Researcher: The target is a zinc finger DksA/TraR C4-type domain-containing protein from Streptosporangiaceae.

Target sequence: MGDIRSASRLLGEYQRHTAQLEELRALLHERLTAAREEWRALTEGGREPERPAGDGPVPLAWGRAERARTAVAEIEAAIERLDFGVYGTCGRCGTFIALERLRSVPHTRRCAACDDGRK

Starting minibinder sequence: NFNNWPPFNMKGKSPETRAAARRLDRIARRISEKVESGELSKKEARELRRVRGFLLFMLAFDPGPDLDLVLAIIDILEEILA

This is the structural model for those sequences.
């Protein structure tokens, strides 16, 4: 236990030179808060979104609610990757995801090359 | 789940950086083994994984990392997990 504290203390002294990961963590939490608020707002009026189960038209509110729910799940998964220590690495090939990509899509789990599955 | 997450790929980095990254990959496996055996609590493992993840991020992004400090922290992690 003392050795873990020593490692954490040394890391803390070094972290101010490498604040980028902590900035990404803060961005993820900010995005999570916003996504959760959007989900709550879309369900607050007592209208639960209807799921697409039949032949009928899909309400626009369902599409917005589904996107909000998906965003919450993706951001939560990214925070789990931070806690596990694999955040920023591509889940397919293991290469580091470009920092610019992480800043714009902080929840991504794939580098651009692996994410280009449309080809 | 993270059991199938690939090892970090340091292609294009110096031999010293790649060697440090391989040690950090072994550290990840040792942390999981010790959690499964009960030798580490989940709280302790979370802290060790955060330290390890930070070091990997440093090796990937810092243009001139303090490699002596990185290696010193890796030495401590390996000792904890011996």
């Amino acid at each position: 236990m003392g050795d873990i504290r020593s490692a954490s203390r040394l890391l803390g002294e070094y972290q101010r030179h490498t604040a980028q990961l902590e900035e990404l963590r803060a961005l993820l939490h900010e995005r999570l808060t916003a996504a959760r608020e959007e989900w709550r707002a879309l369900t607050e009026g007592g209208r639960e979104p209807e799921r697409p189960a039949g032949d009928g038209p899909v309400p626009l509110a369902w599409g917005r609610a589904e996107r909000a729910r998906t965003a919450v799940a993706e951001i939560e998964a990214a925070i789990e990757r931070l806690d596990f220590g694999v955040y920023g690495t591509c889940g397919r090939c293991g290469t580091f995801i470009a920092l610019e990509r992480l800043r714009s899509v902080p929840h991504t789990r794939r580098c651009a090359a692996c994410d280009d599955g449309r080809k | 789940n993270f059991n199938n997450w690939p090892p970090f790929n340091m292609k294009g980095k110096s031999p010293e950086t790649r060697a440090a990254a391989r040690r950090l990959d072994r550290i990840a496996r040792r942390i999981s083994e010790k959690v499964e055996s009960g030798e580490l609590s989940k709280k302790e493992a979370r802290e060790l994984r955060r330290v390890r993840g930070f070091l990997l991020f440093m090796l990937a992004f810092d243009p001139g990392p303090d490699l002596d400090l990185v290696l010193a922290i890796i030495d401590i992690l390996e000792e904890i997990l011996a």

Modeller: All structures and changes in binding here are computed predictions, not measurements.

Researcher: What does R to H at position 46 of the binder do?

Modeller: Predicted affinity is essentially unchanged, so the starting design remains the incumbent, the best so far and the basis for the next mutation. R46, in the binder's second helix, forms a salt bridge with target D83. Histidine still rests against D83 without the bridge, which suggests that this charge pair is dispensable.

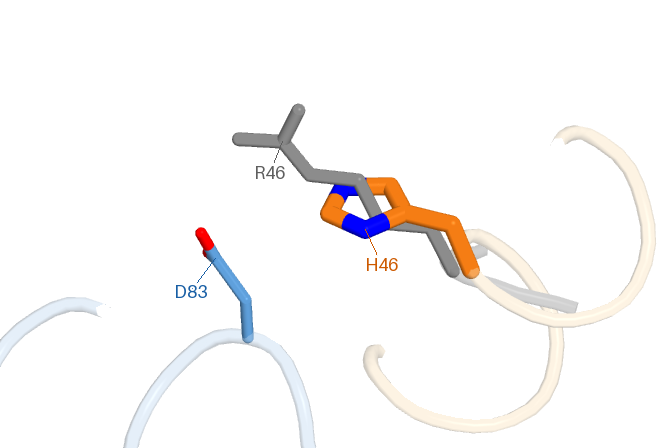
R to H at position 46 near target D83, with the old side chain in gray, the new one in orange and target residues in blue. Only one of the repeated predictions is pictured each time, with dashes for its possible hydrogen bonds; the description keeps to bonds found in a majority of the models.

Researcher: What about F to V at position 8?

Modeller: It is predicted to improve binding, and this design becomes the incumbent. In the binder's N-terminal loop, F8 contacts target T89 and F96. Valine keeps only F96, which also gains binder M10 as a neighbour and loses binder F57. A smaller hydrophobic residue may let the loop settle more comfortably.

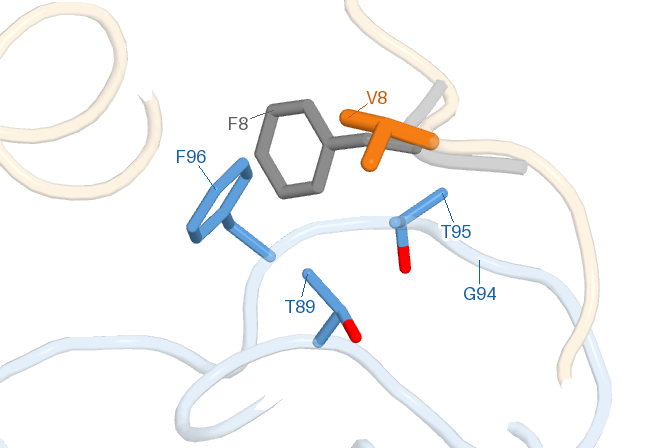
F to V at position 8, with target T89, G94, T95 and F96.

Researcher: And R to V at position 50?

Modeller: The design ranks level with the incumbent and is not kept. This second-helix arginine also forms a salt bridge with target D83. Valine replaces it with simple contact, apparently at little cost.

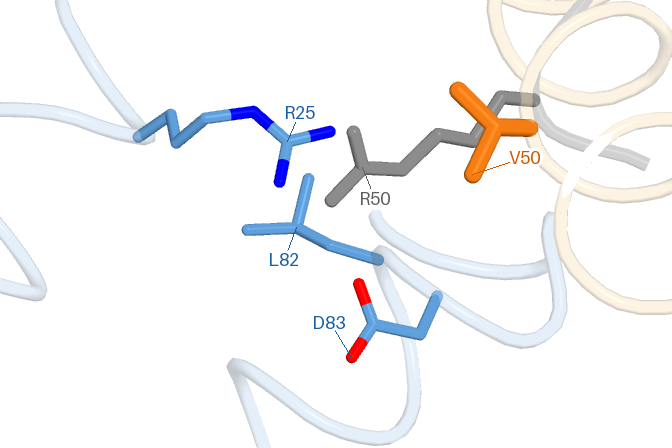
R to V at position 50, beside target R25, L82 and D83.

Researcher: How does R to D at position 50 compare?

Modeller: Predicted affinity falls, so arginine stays. Aspartate loses the bridge to target D83 and only grazes target R25, while binder R46 ends up near that same positive residue. Since valine loses the bridge harmlessly, the likelier problem is placing a negative charge near D83.

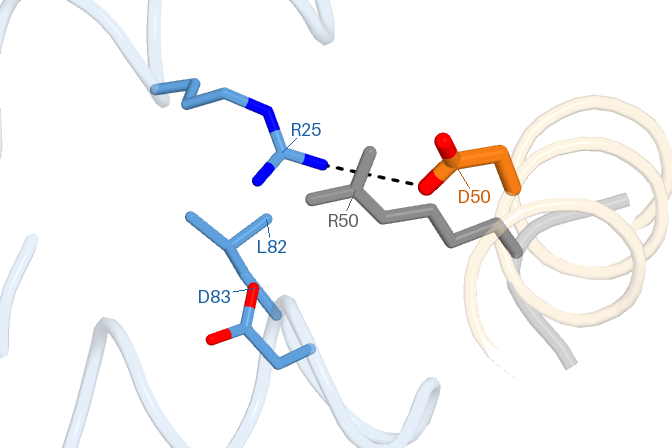
R to D at position 50, beside target R25, L82 and D83.

Researcher: What happens with E to Y at position 47?

Modeller: It is expected neither to help nor to hurt, and the incumbent stands. E47, in the second helix, has no consistent partner on the target. Tyrosine reaches target I4 and S8 and hydrogen-bonds to the serine, but the added contacts bring no clear advantage.

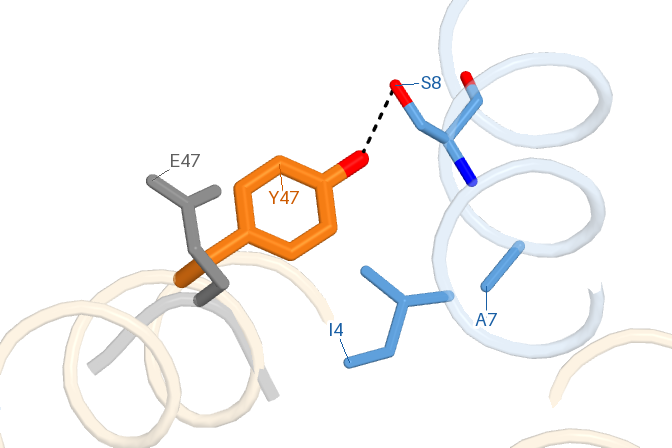
E to Y at position 47, with target I4, A7 and S8.

Researcher: What does R to M at position 52 do?

Modeller: It is predicted to impair binding severely and is dropped. From the second helix, R52 hydrogen-bonds to the backbone of target G85. Methionine's side chain cannot donate that bond, and the binder can no longer be placed reliably on the target. The arginine probably acts as an anchor.

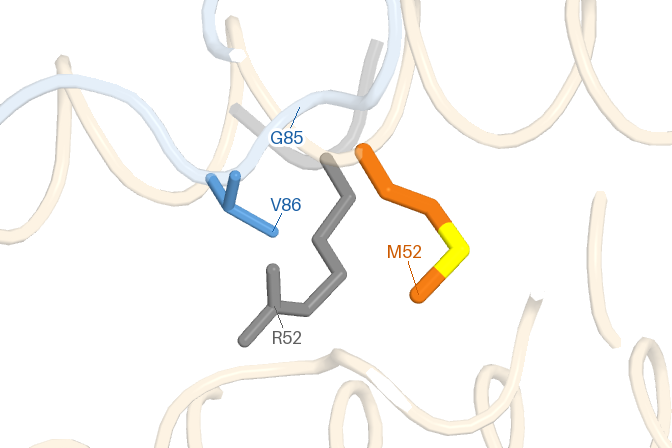
R to M at position 52, near target G85 and V86.

Researcher: And W to P at position 5?

Modeller: That design ranks far worse, so tryptophan is retained. From the N-terminal loop, W5 lies against target R81, V86, C90 and G91 and hydrogen-bonds to T89. With proline, the arrangement of the complex becomes uncertain. Losing the broad ring and its hydrogen bond is a plausible cause, and proline may also distort the loop.

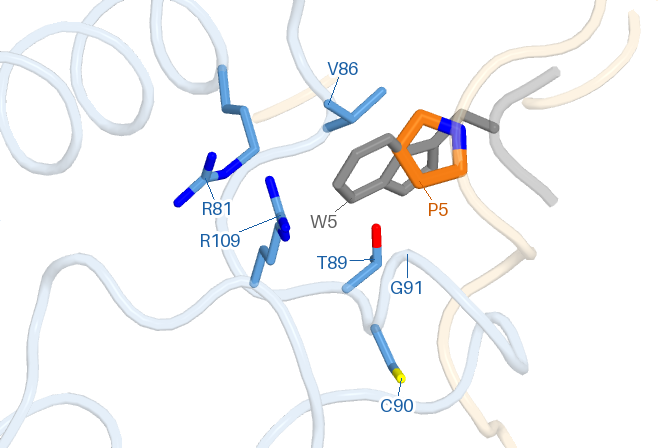
W to P at position 5, overlaid on the earlier design's pose, with target R81, V86, T89, C90, G91 and R109.

Researcher: How does M to K at position 58 fare?

Modeller: Predicted affinity holds steady, and the mutation is left out. In the incumbent, this second-helix methionine makes no lasting contact with the target. Lysine lies against target Y14, perhaps through the hydrocarbon part of its side chain, without evident benefit.

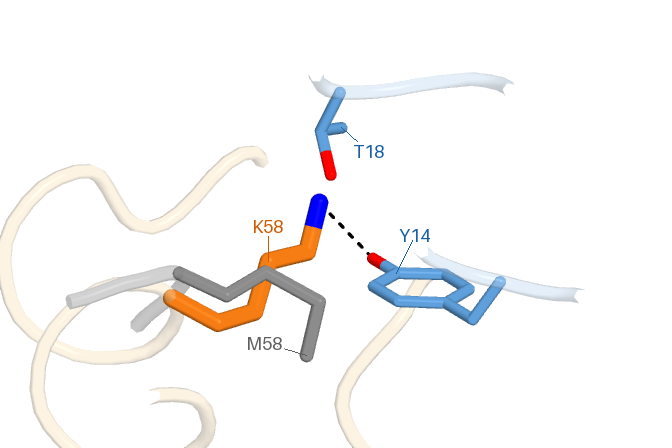
M to K at position 58, with target Y14 and T18.

Researcher: What about A to M at position 60?

Modeller: It ranks alongside the incumbent, which keeps its alanine. Both residues meet target F96 from the second helix, but with methionine, binder F61 loses its own contact with that ring. The longer side chain may simply compete with its neighbour for the same surface.

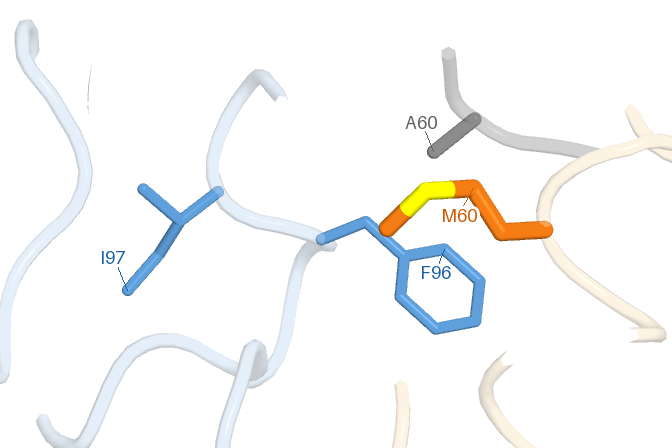
A to M at position 60, near target F96 and I97.

Researcher: What comes of P to V at position 65?

Modeller: Predicted affinity rises, and V65 joins V8 in the incumbent. P65, in the loop between the second and third helices, has no regular target contact, and valine only brushes target Y14. So faint a contact does not explain the gain, though removing proline's backbone constraint might contribute.

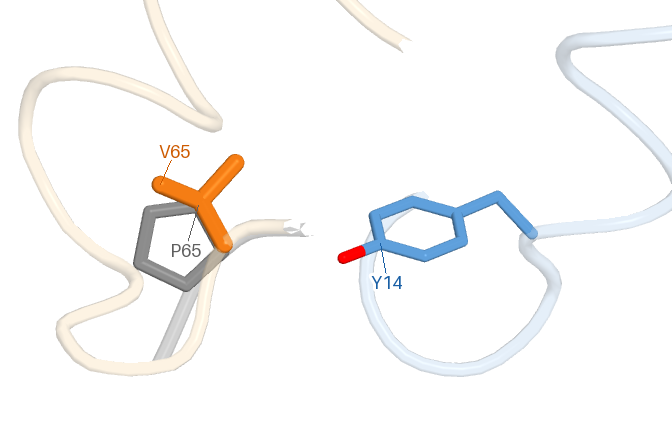
P to V at position 65, with target Y14.

Researcher: And M to Y at position 58?

Modeller: No real change in binding is predicted, so methionine stays. In the current incumbent, M58 touches target Y14 and H17, whereas tyrosine touches only H17. Together with the lysine design, this suggests a tolerant position.

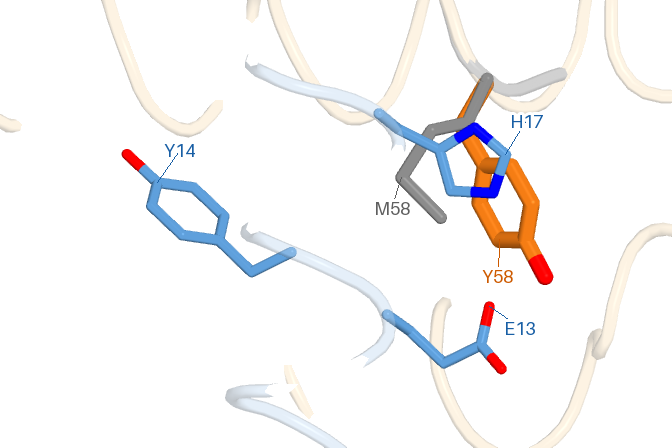
M to Y at position 58, with target E13, Y14 and H17.

Researcher: What if F to L at position 2, R to A at position 46 and L to F at position 48 come together?

Modeller: The combination ranks neither better nor worse and is set aside. In the N-terminal loop, leucine keeps the contacts of F2 with target E80, R81 and F84 but loses V86. In the second helix, A46 gives up the salt bridge to target D83, and F48 meets target I4 just as leucine does. The individual effects could be small or could cancel.

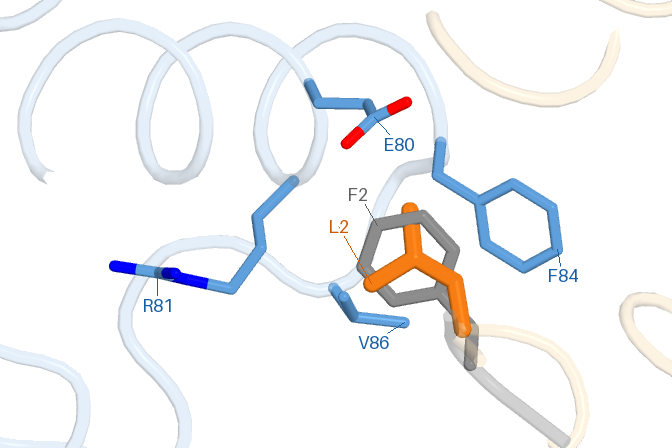
F to L at position 2, with target E80, R81, F84 and V86.

Researcher: What does G to L at position 53 do?

Modeller: It is predicted to improve binding greatly, giving a new incumbent. Glycine in the second helix only skims target G85, whereas leucine sits against both G85 and L21. Nearby, binder F54 picks up target Q15, and binder F57 picks up target G88 and F96, although binder M58 loses target H17. Leucine probably fills space that glycine leaves empty, and it may also steady the helix.

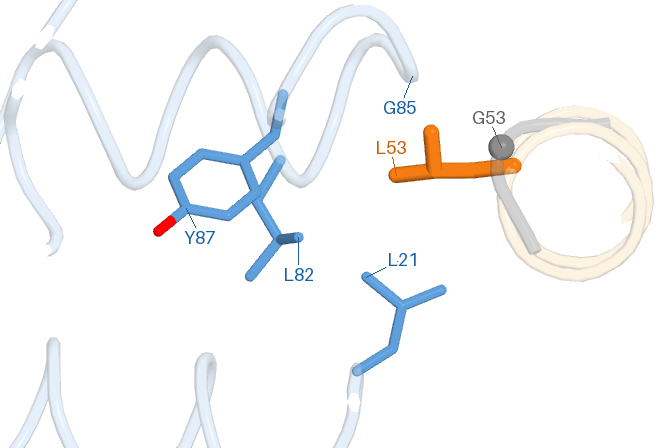
G to L at position 53, among target L21, L82, G85 and Y87.

Researcher: How about F to R at position 2, E to A at position 44 and R to A at position 49?

Modeller: Together they are expected to help, and all three are carried forward. R2 keeps target F84 but loses E80, R81 and V86. In the second helix, A44 lets go of target I4, and A49 trades arginine's contact with target F84 for glancing ones with D83, F84 and G85. The binder also repositions, bringing its W5 against target T89 and its V51 against target Y14. Because the mutated residues themselves touch less, the gain may come from that new seating, but no single mutation can be credited.

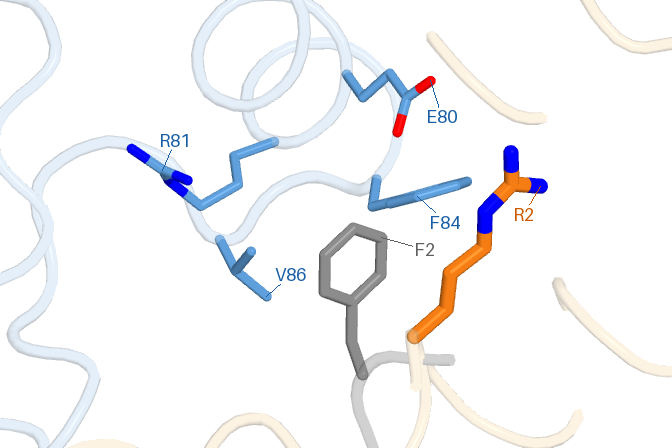
F to R at position 2, with target E80, R81, F84 and V86.

Researcher: And P to Y at position 6?

Modeller: This is expected to hurt, so proline stays. P6 rests on target G91, while tyrosine makes only marginal contact with G91 and R109. Binder N9 gains a hydrogen bond to the backbone of target C93, but binder W5 loses target R81, C90 and its hydrogen bond to T89. Proline may hold the loop in the shape that the tryptophan needs.

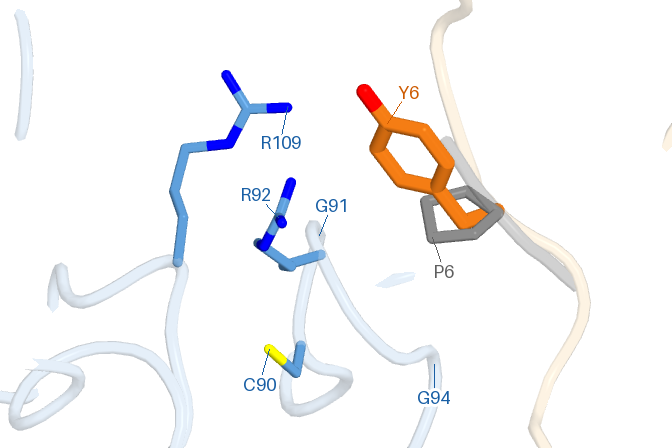
P to Y at position 6, with target C90, G91, R92, G94 and R109.

Researcher: What happens with R to K at position 46?

Modeller: Predicted affinity falls sharply, and the incumbent stands. R46 now touches target D83 without a salt bridge, and lysine actually forms one. However, the binder moves on the target: its V51 leaves target Y14, and its L53 exchanges target H17 and F96 for L21. That rearrangement may be the cost. Histidine and alanine are tolerated here in earlier designs, so the local contacts do not explain why lysine is so disruptive.

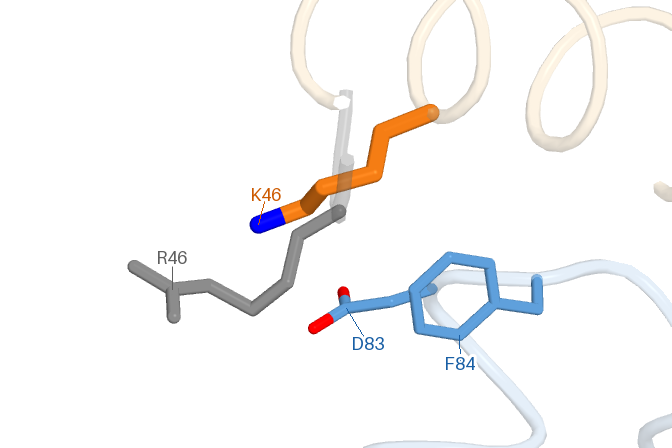
R to K at position 46, near target D83 and F84.

Researcher: What about F to Y at position 61?

Modeller: The expected effect is neutral, and phenylalanine is kept. Either ring lies against target F96 from the second helix, and the added hydroxyl finds no new partner.

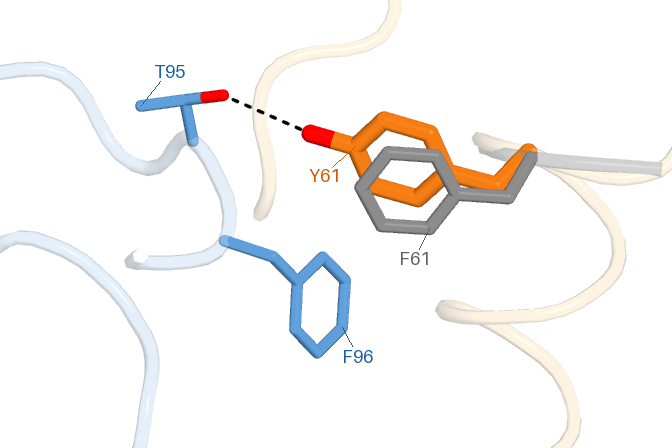
F to Y at position 61, beside target T95 and F96.

Researcher: How does a design with N to A at position 9, R to Y at position 50 and G to S at position 64 fare?

Modeller: It ranks on a par with the incumbent and is not adopted. In the N-terminal loop, A9 keeps the contact with target T95 and the hydrogen bond to target G94, which runs between backbones and so needs no particular side chain. R50 by now lies along target Y14 and T18, forming a salt bridge with E22 close to the positive R25. Tyrosine instead contacts target T18, L21, E22 and L82 and hydrogen-bonds to E22 and R25, but binder R46 leaves target D83 for R25, so the charge repulsion may just be relocated. Loop position 64 hardly reaches target R9 with either residue.

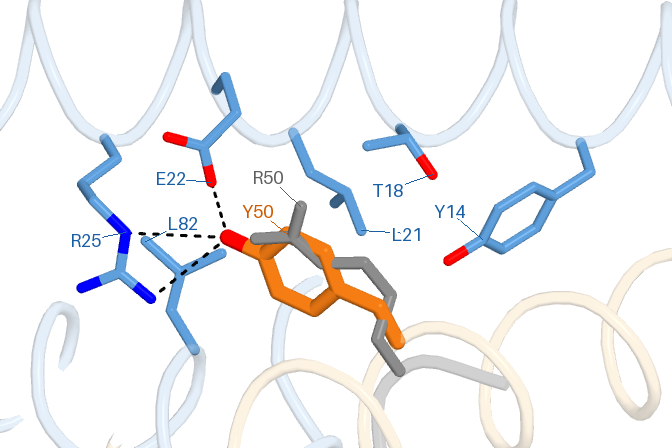
R to Y at position 50, with target Y14, T18, L21, E22, R25 and L82.

Researcher: And R to Y at position 2, with L to V at position 69 and I to V at position 73?

Modeller: Predicted affinity scarcely moves, so none is kept. Where R2 meets only target F84, tyrosine adds E80, R81, V86 and a hydrogen bond to the backbone of A77, though binder W5 sits less snugly against target T89. In the third helix, V69 keeps target A7 and swaps L10 for S6, while position 73 stays at the fringe of target L10. A broader footprint at position 2 brings no net gain in this combination.

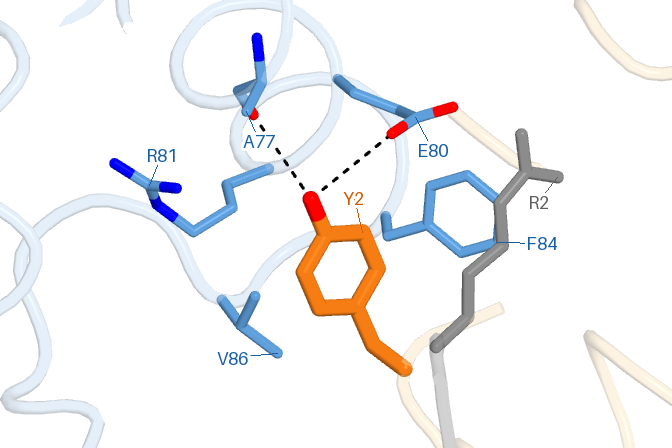
R to Y at position 2, with target A77, E80, R81, F84 and V86.

Researcher: Which design is best overall?

Modeller: It is the incumbent carrying F to R at position 2, F to V at position 8, E to A at position 44, R to A at position 49, G to L at position 53 and P to V at position 65. It ranks far better than the start, and its interface is predicted with confidence.

Final sequence: NRNNWPPVNMKGKSPETRAAARRLDRIARRISEKVESGELSKKAARELARVRLFLLFMLAFDPGVDLDLVLAIIDILEEILA

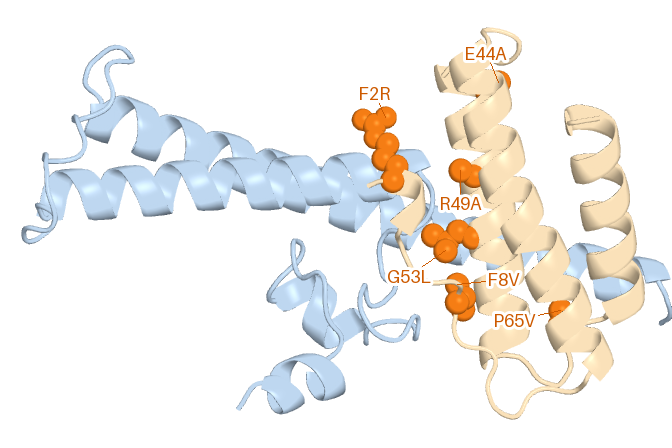
The whole final complex, with the target in pale blue, the binder in pale orange and side chains that differ from the start as orange spheres.

Researcher: So what does this target want from a binder?

Modeller: The predictions favor a loop and a helix working together. In the binder's loop, they favor tryptophan at position 5, spread across target R81, V86, T89, C90, G91 and R109, with proline beside it at 6. A compact hydrophobic residue at 8 meets target F96, and the backbone at 9 pairs with target G94.

In the second helix, they strongly favor leucine over glycine at 53, where it ends up against target H17, G85 and F96. They also favor keeping arginine at 52, although its bond to target G85 is not evident in the final interface. Binder F54 covers target L10, E13, Y14 and H17, while binder F57, A60 and F61 gather around target F96. Valine is preferred to proline at 65, and R2, A44 and A49 are supported only as a set. Positions 47, 58, 60 and 61 accept the alternatives tried.

The predictions argue against proline at 5, tyrosine at 6, aspartate at 50, methionine at 52 and, in the final design, lysine at 46. An extra salt bridge or hydrogen bond does not reliably raise predicted affinity, and keeping binder W5 and L53 well seated appears to matter more.